Substitutions in a minibinder against XisI

The target is the XisI protein from Cyanophyceae.

Target sequence: MPDFVGVVGHLAESDRYQVLHIGWEGLSRVFGCIIYVEIKDGKIWIERDGTEIGVANELVEAGVPKPDIVLAFHAPYKRKFTEFAVG

Starting minibinder sequence: QHKARVFIYIDEKDAGSKDVQEFLKLLLEMLREFEEAKEINEEAAIILATKIIVRFIAFRWKERKREEQQQ

Predicted complex (target, then binder):
Amino acid sequence: MPDFVGVVGHLAESDRYQVLHIGWEGLSRVFGCIIYVEIKDGKIWIERDGTEIGVANELVEAGVPKPDIVLAFHAPYKRKFTEFAVG
Amino acid sequence: QHKARVFIYIDEKDAGSKDVQEFLKLLLEMLREFEEAKEINEEAAIILATKIIVRFIAFRWKERKREEQQQ
Repeated sequence: MPDFVGVVGHLAESDRYQVLHIGWEGLSRVFGCIIYVEIKDGKIWIERDGTEIGVANELVEAGVPKPDIVLAFHAPYKRKFTEFAVG
Repeated sequence: QHKARVFIYIDEKDAGSKDVQEFLKLLLEMLREFEEAKEINEEAAIILATKIIVRFIAFRWKERKREEQQQ
């Protein structure tokens, strides 16, 4: 039985985007959010990134400036030590 | 060995611009080669999904920036 990886976009109200993993680990149901991103205030807020390749790095390669990306999965005080935005 | 399938869901209620639909069509055509109606390994599915959503997010972000400059 294959797992599913879902790409979900909610454009109309909030610009929220997700990647979901739906499957099984033995007899346990797996349902989890691997990536959670929101566009707000002209910036891209990464709330969850469970990937090894890195969503922020992929966005930079796609042309988004680092000051327009927030590593929201870090506590705010940690964000000051990167080239990404604090908020 | 975990195999996975990728699916895409976009809620276009109030954002159904032709530009978004055109972009999505081009993105899906490009990704059809990877799917070819087959299951792929889980790691590859996650990487594919990540590249899809990043391209879509970057496209939407650029639209938002353009809209802000038009006001």

All structures here are computer models, and all effects on binding are predicted from them rather than measured.

1. In silico, K13P should leave affinity for the target about where it is. The binder's K13, in helix 1, only grazes target A12, and proline makes a similarly marginal contact with target L11. The neighboring binder residue D14 loses its packing against target A12, apparently at little cost. The starting design remains the parent sequence, the best so far and the basis for the next mutant.

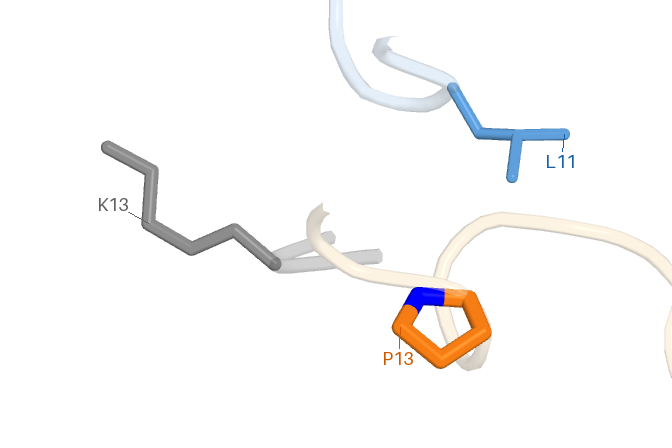
K13P near target L11, with the old binder laid onto the new pose, the old side chain in gray, the new one in orange and the target in blue. Throughout, dashed lines are the polar contacts of just the one model drawn; only those that persist from model to model count as bonds in the text.

2. With H2Y/K51L in place, the target is predicted to be engaged less well than by the parent sequence. Tyrosine in the binder's N-terminal loop rests against target D3, which histidine only brushed. In helix 3, leucine still reaches target E58 but cannot form the lysine's salt bridge, and the backbone pairing of binder strand 1 also rearranges. Losing the charge pair is a plausible cost, though neither substitution is tested alone. Both are dropped.

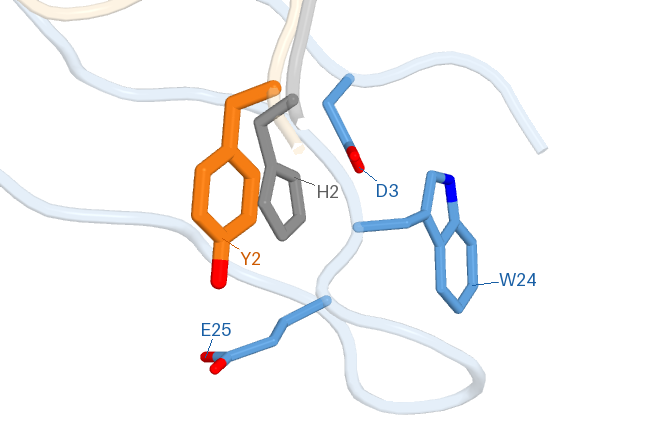
H2Y with target D3, W24 and E25.

3. Binding under R60L is predicted to be impaired. From helix 3, the binder's arginine forms a salt bridge with target D15, hydrogen-bonds to target Y17 and lies against that ring and target L11. Leucine keeps only the packing with Y17. This site probably suits arginine because it uses both the aliphatic stem and the charged tip, and R60 stays.

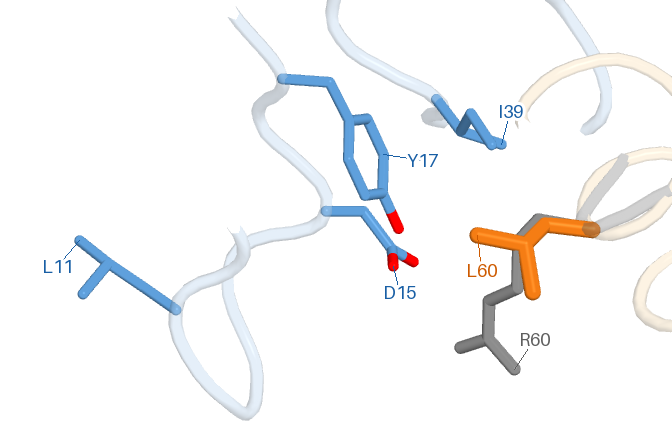
R60L with target L11, D15, Y17 and I39.

4. For F7K/I10L, the predicted effect on binding is favorable. Both positions lie in binder strand 1. Phenylalanine contacted target F4, V5, G6 and I22; lysine keeps only V5, and its backbone hydrogen bonds move from target V5 and V7 to G6 and V8. The binder's L10 meets target L11 as isoleucine did. These contacts do not readily explain the gain, and neither substitution can be credited alone. The double mutant becomes the parent sequence.

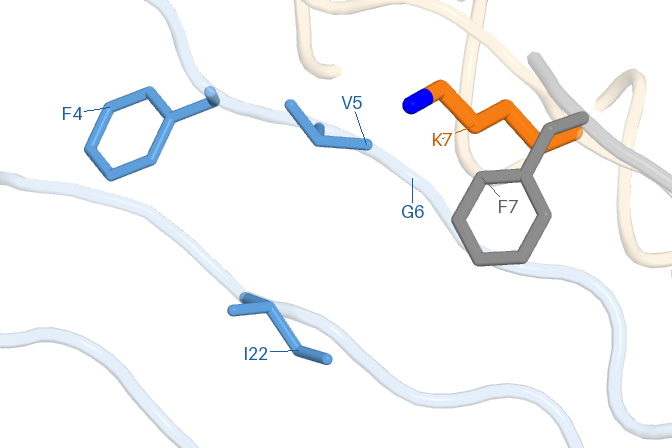
F7K with target F4, V5, G6 and I22.

5. By calculation, I53L should lower affinity for the target. The binder's I53, in helix 3, sits against target V8, Y17, Q18 and V19. Leucine keeps Y17 and V19 but exchanges the others for target V7 and I35. Elsewhere, binder K13 loses a salt bridge to target E13, and binder R60 trades packing against target Y17 for a hydrogen bond. Since hydrophobicity hardly changes, the β-branched shape may be what fits this part of the sheet. The parent sequence is kept.

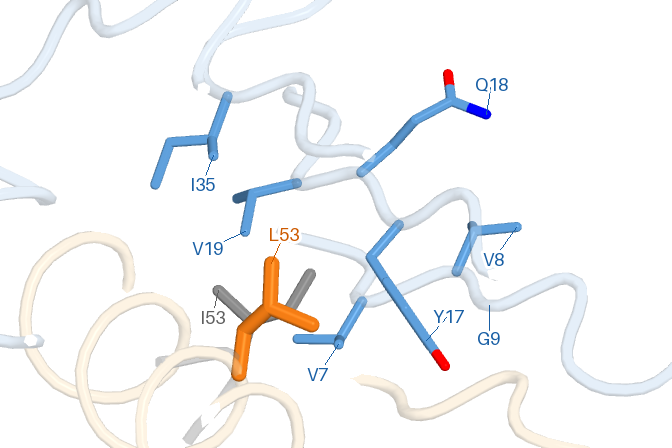
I53L with target V7, V8, G9, Y17, Q18, V19 and I35.

6. With E42Y in place, the modelled binder engages the target better than the parent sequence does. Glutamate at this helix 3 position contacted target F4 and H21 and hydrogen-bonded to the histidine. Tyrosine preserves the hydrogen bond while lying against target H21 and V5. Binder I46 also gains target V5, and binder R5 regains target P2, although binder W61 loses its hydrogen bond to the target G42 backbone. A ring with a polar tip probably suits a histidine set among nonpolar residues. E42Y joins F7K/I10L in the parent sequence.

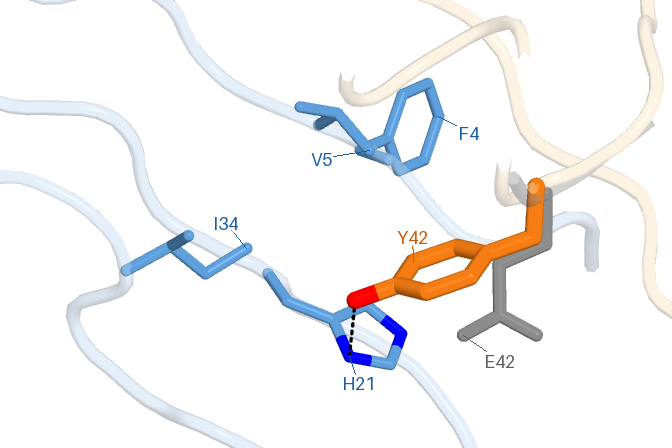
E42Y with target F4, V5, H21 and I34.

7. Under R5N/I53L, computed binding is impaired. Asparagine maintains strand 1's backbone hydrogen bonds to target D3 and V5, but lacks the arginine's contact with target P2. Leucine keeps the isoleucine's current partners, target V7, Y17 and V19, and adds I35, while binder I52 loses target V7. The result agrees with I53L alone, so the effect of R5N is unresolved. Neither is carried forward.

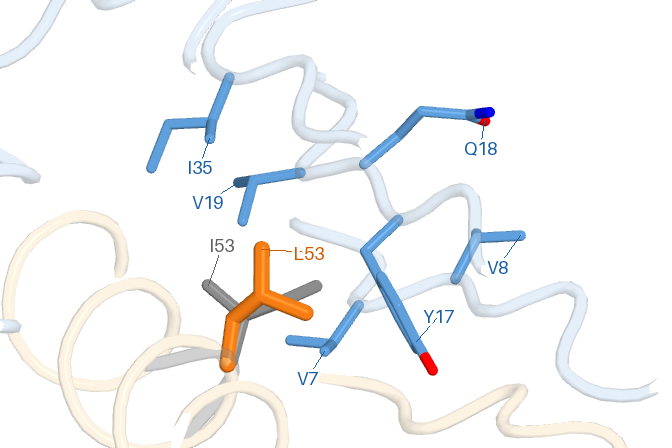
I53L in the R5N/I53L mutant, with target V7, Y17, V19 and I35 among the residues drawn.

8. The computational verdict on I8V/I53L is unfavorable. Valine in strand 1 settles against target V7, which isoleucine only skimmed, and the binder's L53 adds target Q18 to the existing contacts. Meanwhile binder Y9 loses target G6, and binder D11 loses its hydrogen bond to target H10. Leucine at 53 is again the likely liability, though I8V is not isolated, and the parent sequence stands.

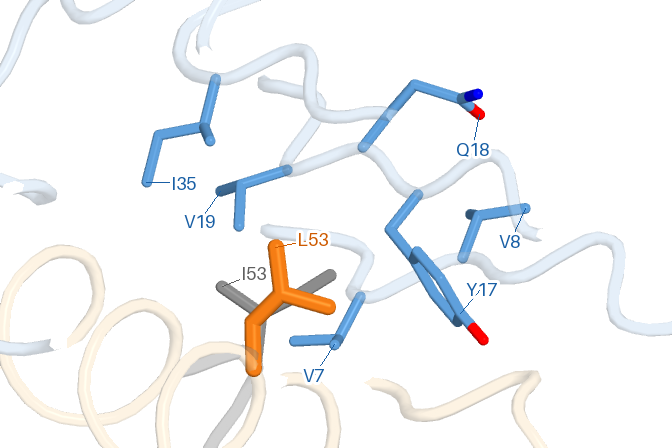
I53L in the I8V/I53L mutant, with target V7, V8, Y17, Q18, V19 and I35.

9. In silico, V6Y/Y9L should lower affinity sharply. The binder's Y9 lay over target G6 and V8, with backbone hydrogen bonds to target V7 and G9. Leucine retains only glancing contacts, and the new tyrosine at 6 makes as little contact as valine did. Binder R5 also loses its backbone bond to target D3. Pairing thus seems to loosen at both ends of strand 1, which could explain the size of the drop. Both substitutions are discarded.

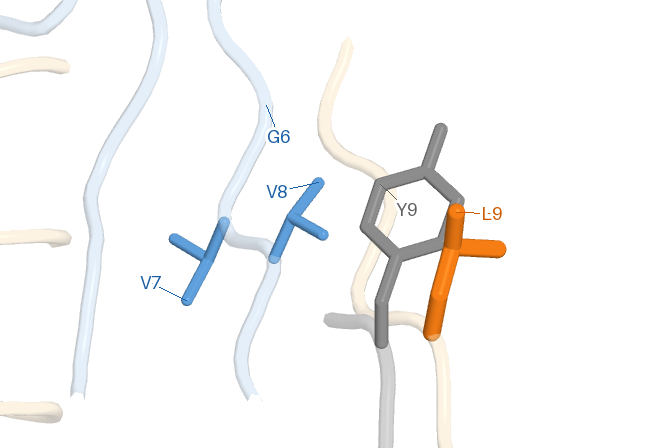
Y9L with target G6, V7 and V8.

10. With V6Y/E12L in place, the target is expected to be engaged far less well than by the parent sequence. Here the tyrosine does lie against target V5, but binder K7 loses its backbone hydrogen bond to that residue, and binder R5 loses target P2. Position 12, in binder helix 1, has no persistent target contact as either glutamate or leucine. Disturbed strand pairing is a possible cause, and a new salt bridge from binder R55 to target E58 brings no rescue. The parent sequence is unchanged.

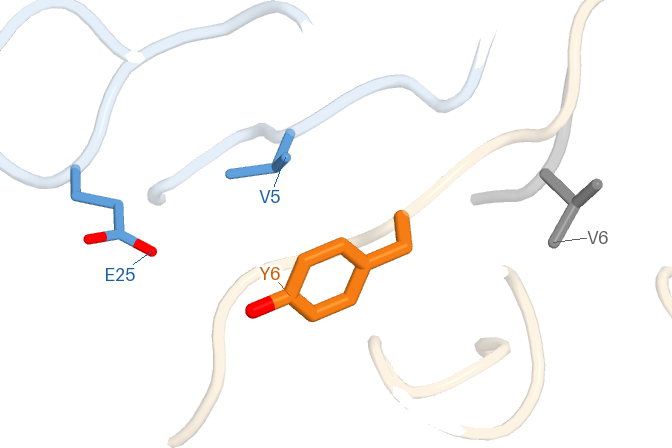
V6Y with target V5 and E25, the old binder laid onto the new pose.

11. Predicted binding under R5N/V6Y is severely impaired. Asparagine gives up the arginine's packing against target P2 and F4, and its backbone bond to target D3 shifts to F4. Tyrosine merely brushes target F4, V5 and G6, while binder K7 again loses its backbone bond to target V5. Suspicion falls on V6Y, which is common to the large losses so far, but it has always had a partner. Neither substitution is kept.

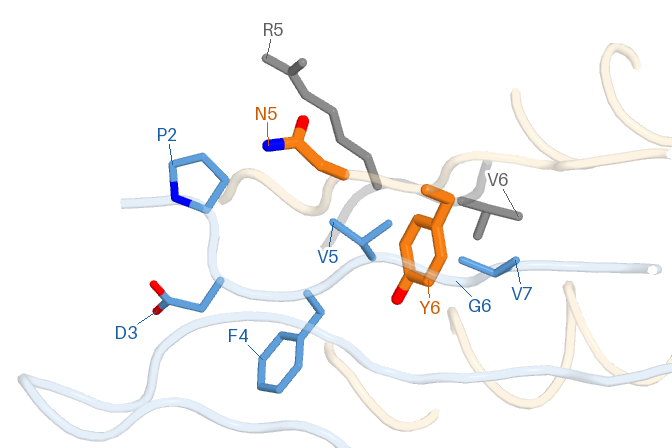
R5N/V6Y with target P2, D3, F4, V5, G6 and V7.

12. For D11E/E12L, the prediction is strongly unfavorable. The binder's D11, in the loop after strand 1, rests against target H10 and hydrogen-bonds to it. Glutamate loses these interactions and shows a backbone bond to target G9 instead. Leucine at 12 now reaches target L11, but binder Y9 and L10 lose their packing against target G6 and G9, respectively. The turn may need the shorter aspartate, or helix 1 may tolerate leucine poorly; this mutant cannot distinguish the two, and it is set aside.

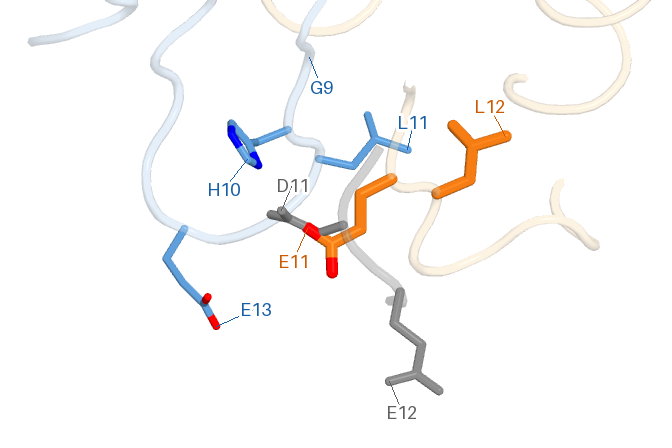
D11E/E12L with target G9, H10, L11 and E13.

13. By calculation, L10K/E39D should greatly reduce affinity. Leucine at the end of binder strand 1 sat against target G9, which lysine scarcely reaches. Aspartate at binder loop position 39 keeps the glutamate's contact with target P2. Farther away, binder I52 and F59 lose target V7 and L11, respectively. A charge at 10 may unsettle the nonpolar packing between strand, helix and target, although E39D could contribute. The parent sequence is retained.

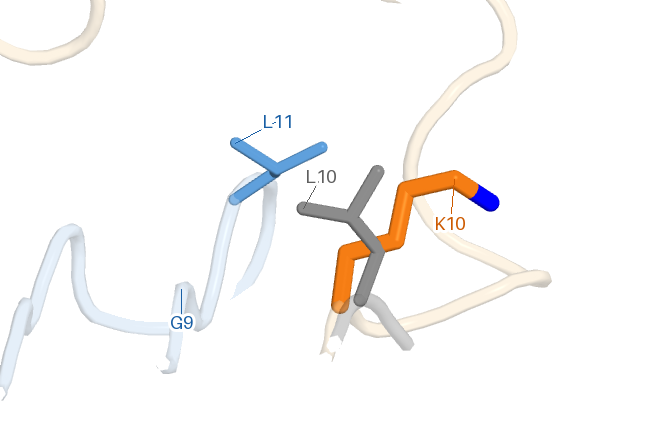
L10K with target G9 and L11.

14. With V6Y alone in place, predicted engagement of the target is far worse than for the parent sequence. Tyrosine, like valine, only grazes target V5 and V7, yet binder A4 loses target D3, and binder R5 loses both target P2 and its backbone bond to D3. This substitution is therefore sufficient for a large loss. The bulky ring probably cannot be accommodated without disturbing strand 1, which would fit the altered pairing in every mutant carrying it. Valine stays.

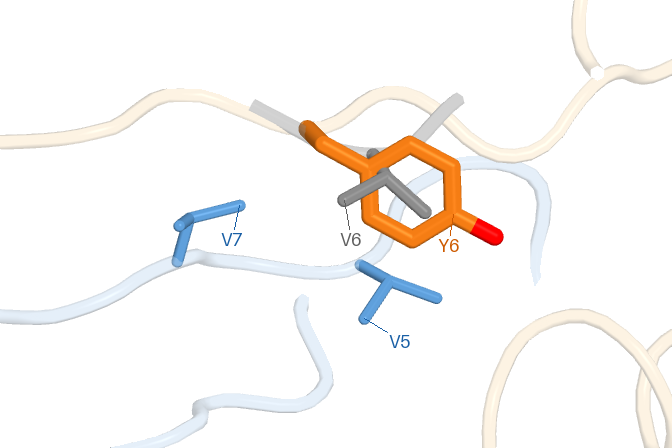
V6Y with target V5 and V7.

15. Under K13P, now made on the F7K/I10L/E42Y parent sequence, modelled binding is impaired. Here the lysine rests against target A12, whereas proline only skims target L11. Binder D14 also loses its packing against L11 and its hydrogen bonds to the target backbone at L11 and A12. The same substitution was neutral in the starting design, perhaps because that model had no such hydrogen bonds for a rigid proline to disturb. K13 is kept.

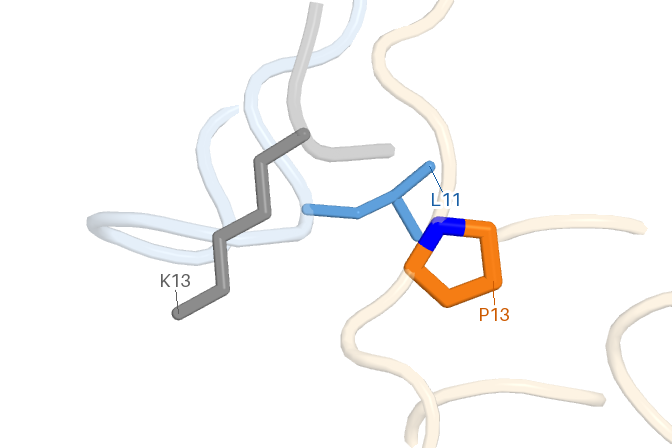
K13P near target L11, the old binder laid onto the new pose.

16. The computed call on D14P/I57V is unfavorable. Proline in helix 1 makes no lasting target contact, giving up the aspartate's hydrogen bonds to the backbone of target L11 and A12. In helix 3, valine meets the same target residues as isoleucine: Y17, V37, I39, I44 and L59. The lost hydrogen bonds are the more visible cost, but the smaller side chain may also fill that pocket less well. Neither substitution is adopted.

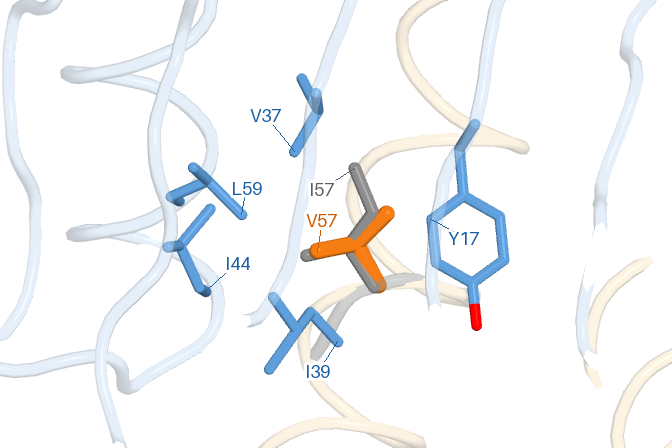
I57V with target Y17, V37, I39, I44 and L59.

The best design overall is F7K/I10L/E42Y, which is predicted to bind better than the starting design and has a confidently modelled interface.

Final sequence: QHKARVKIYLDEKDAGSKDVQEFLKLLLEMLREFEEAKEINYEAAIILATKIIVRFIAFRWKERKREEQQQ

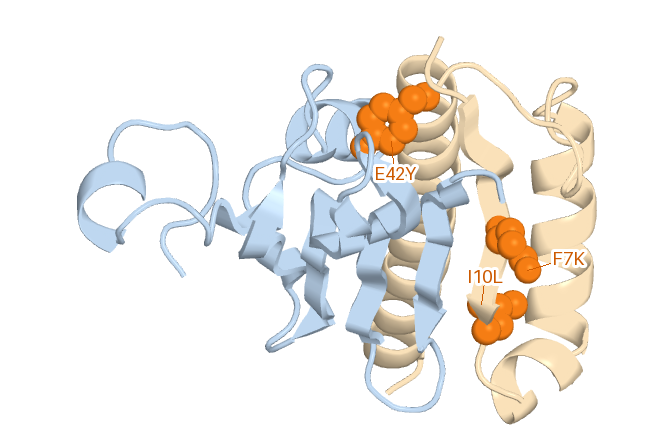
The whole final complex, with the target in pale blue, the binder in pale orange and the side chains changed by F7K/I10L/E42Y as orange spheres.

The predictions favor a binder that pairs a strand with the target's N-terminal strand and lays a largely hydrophobic helix alongside. Binder positions 5, 7 and 9 supply backbone hydrogen bonds to target D3, V5, V7 and G9. This arrangement does best with a compact valine at 6, tyrosine retained at 9, and lysine at 7 together with leucine at 10. Just beyond the strand, the binder's short, polar D11 and D14 hydrogen-bond to target H10 and the following loop.

On helix 3, the models favor an aromatic hydrogen-bonding residue at 42 against target H21 and V5, and isoleucine at 53 over target V7, Y17 and V19. Binder I46, V54, I57 and W61 extend the nonpolar face. Basic side chains meet the acids around it, with binder K51 at target E58 and binder R60 and R64 at target D15.

The clearest things to avoid in the binder are tyrosine at 6, leucine at 53 or 60, and proline at 13 once D14 hydrogen-bonds to the target loop. Lysine at 10, glutamate at 11, proline at 14 and leucine at 9, 12 or 51 are also suspect, though tested only in pairs. Across these predictions, extra side-chain contacts do not make up for a loosened strand or a lost salt bridge.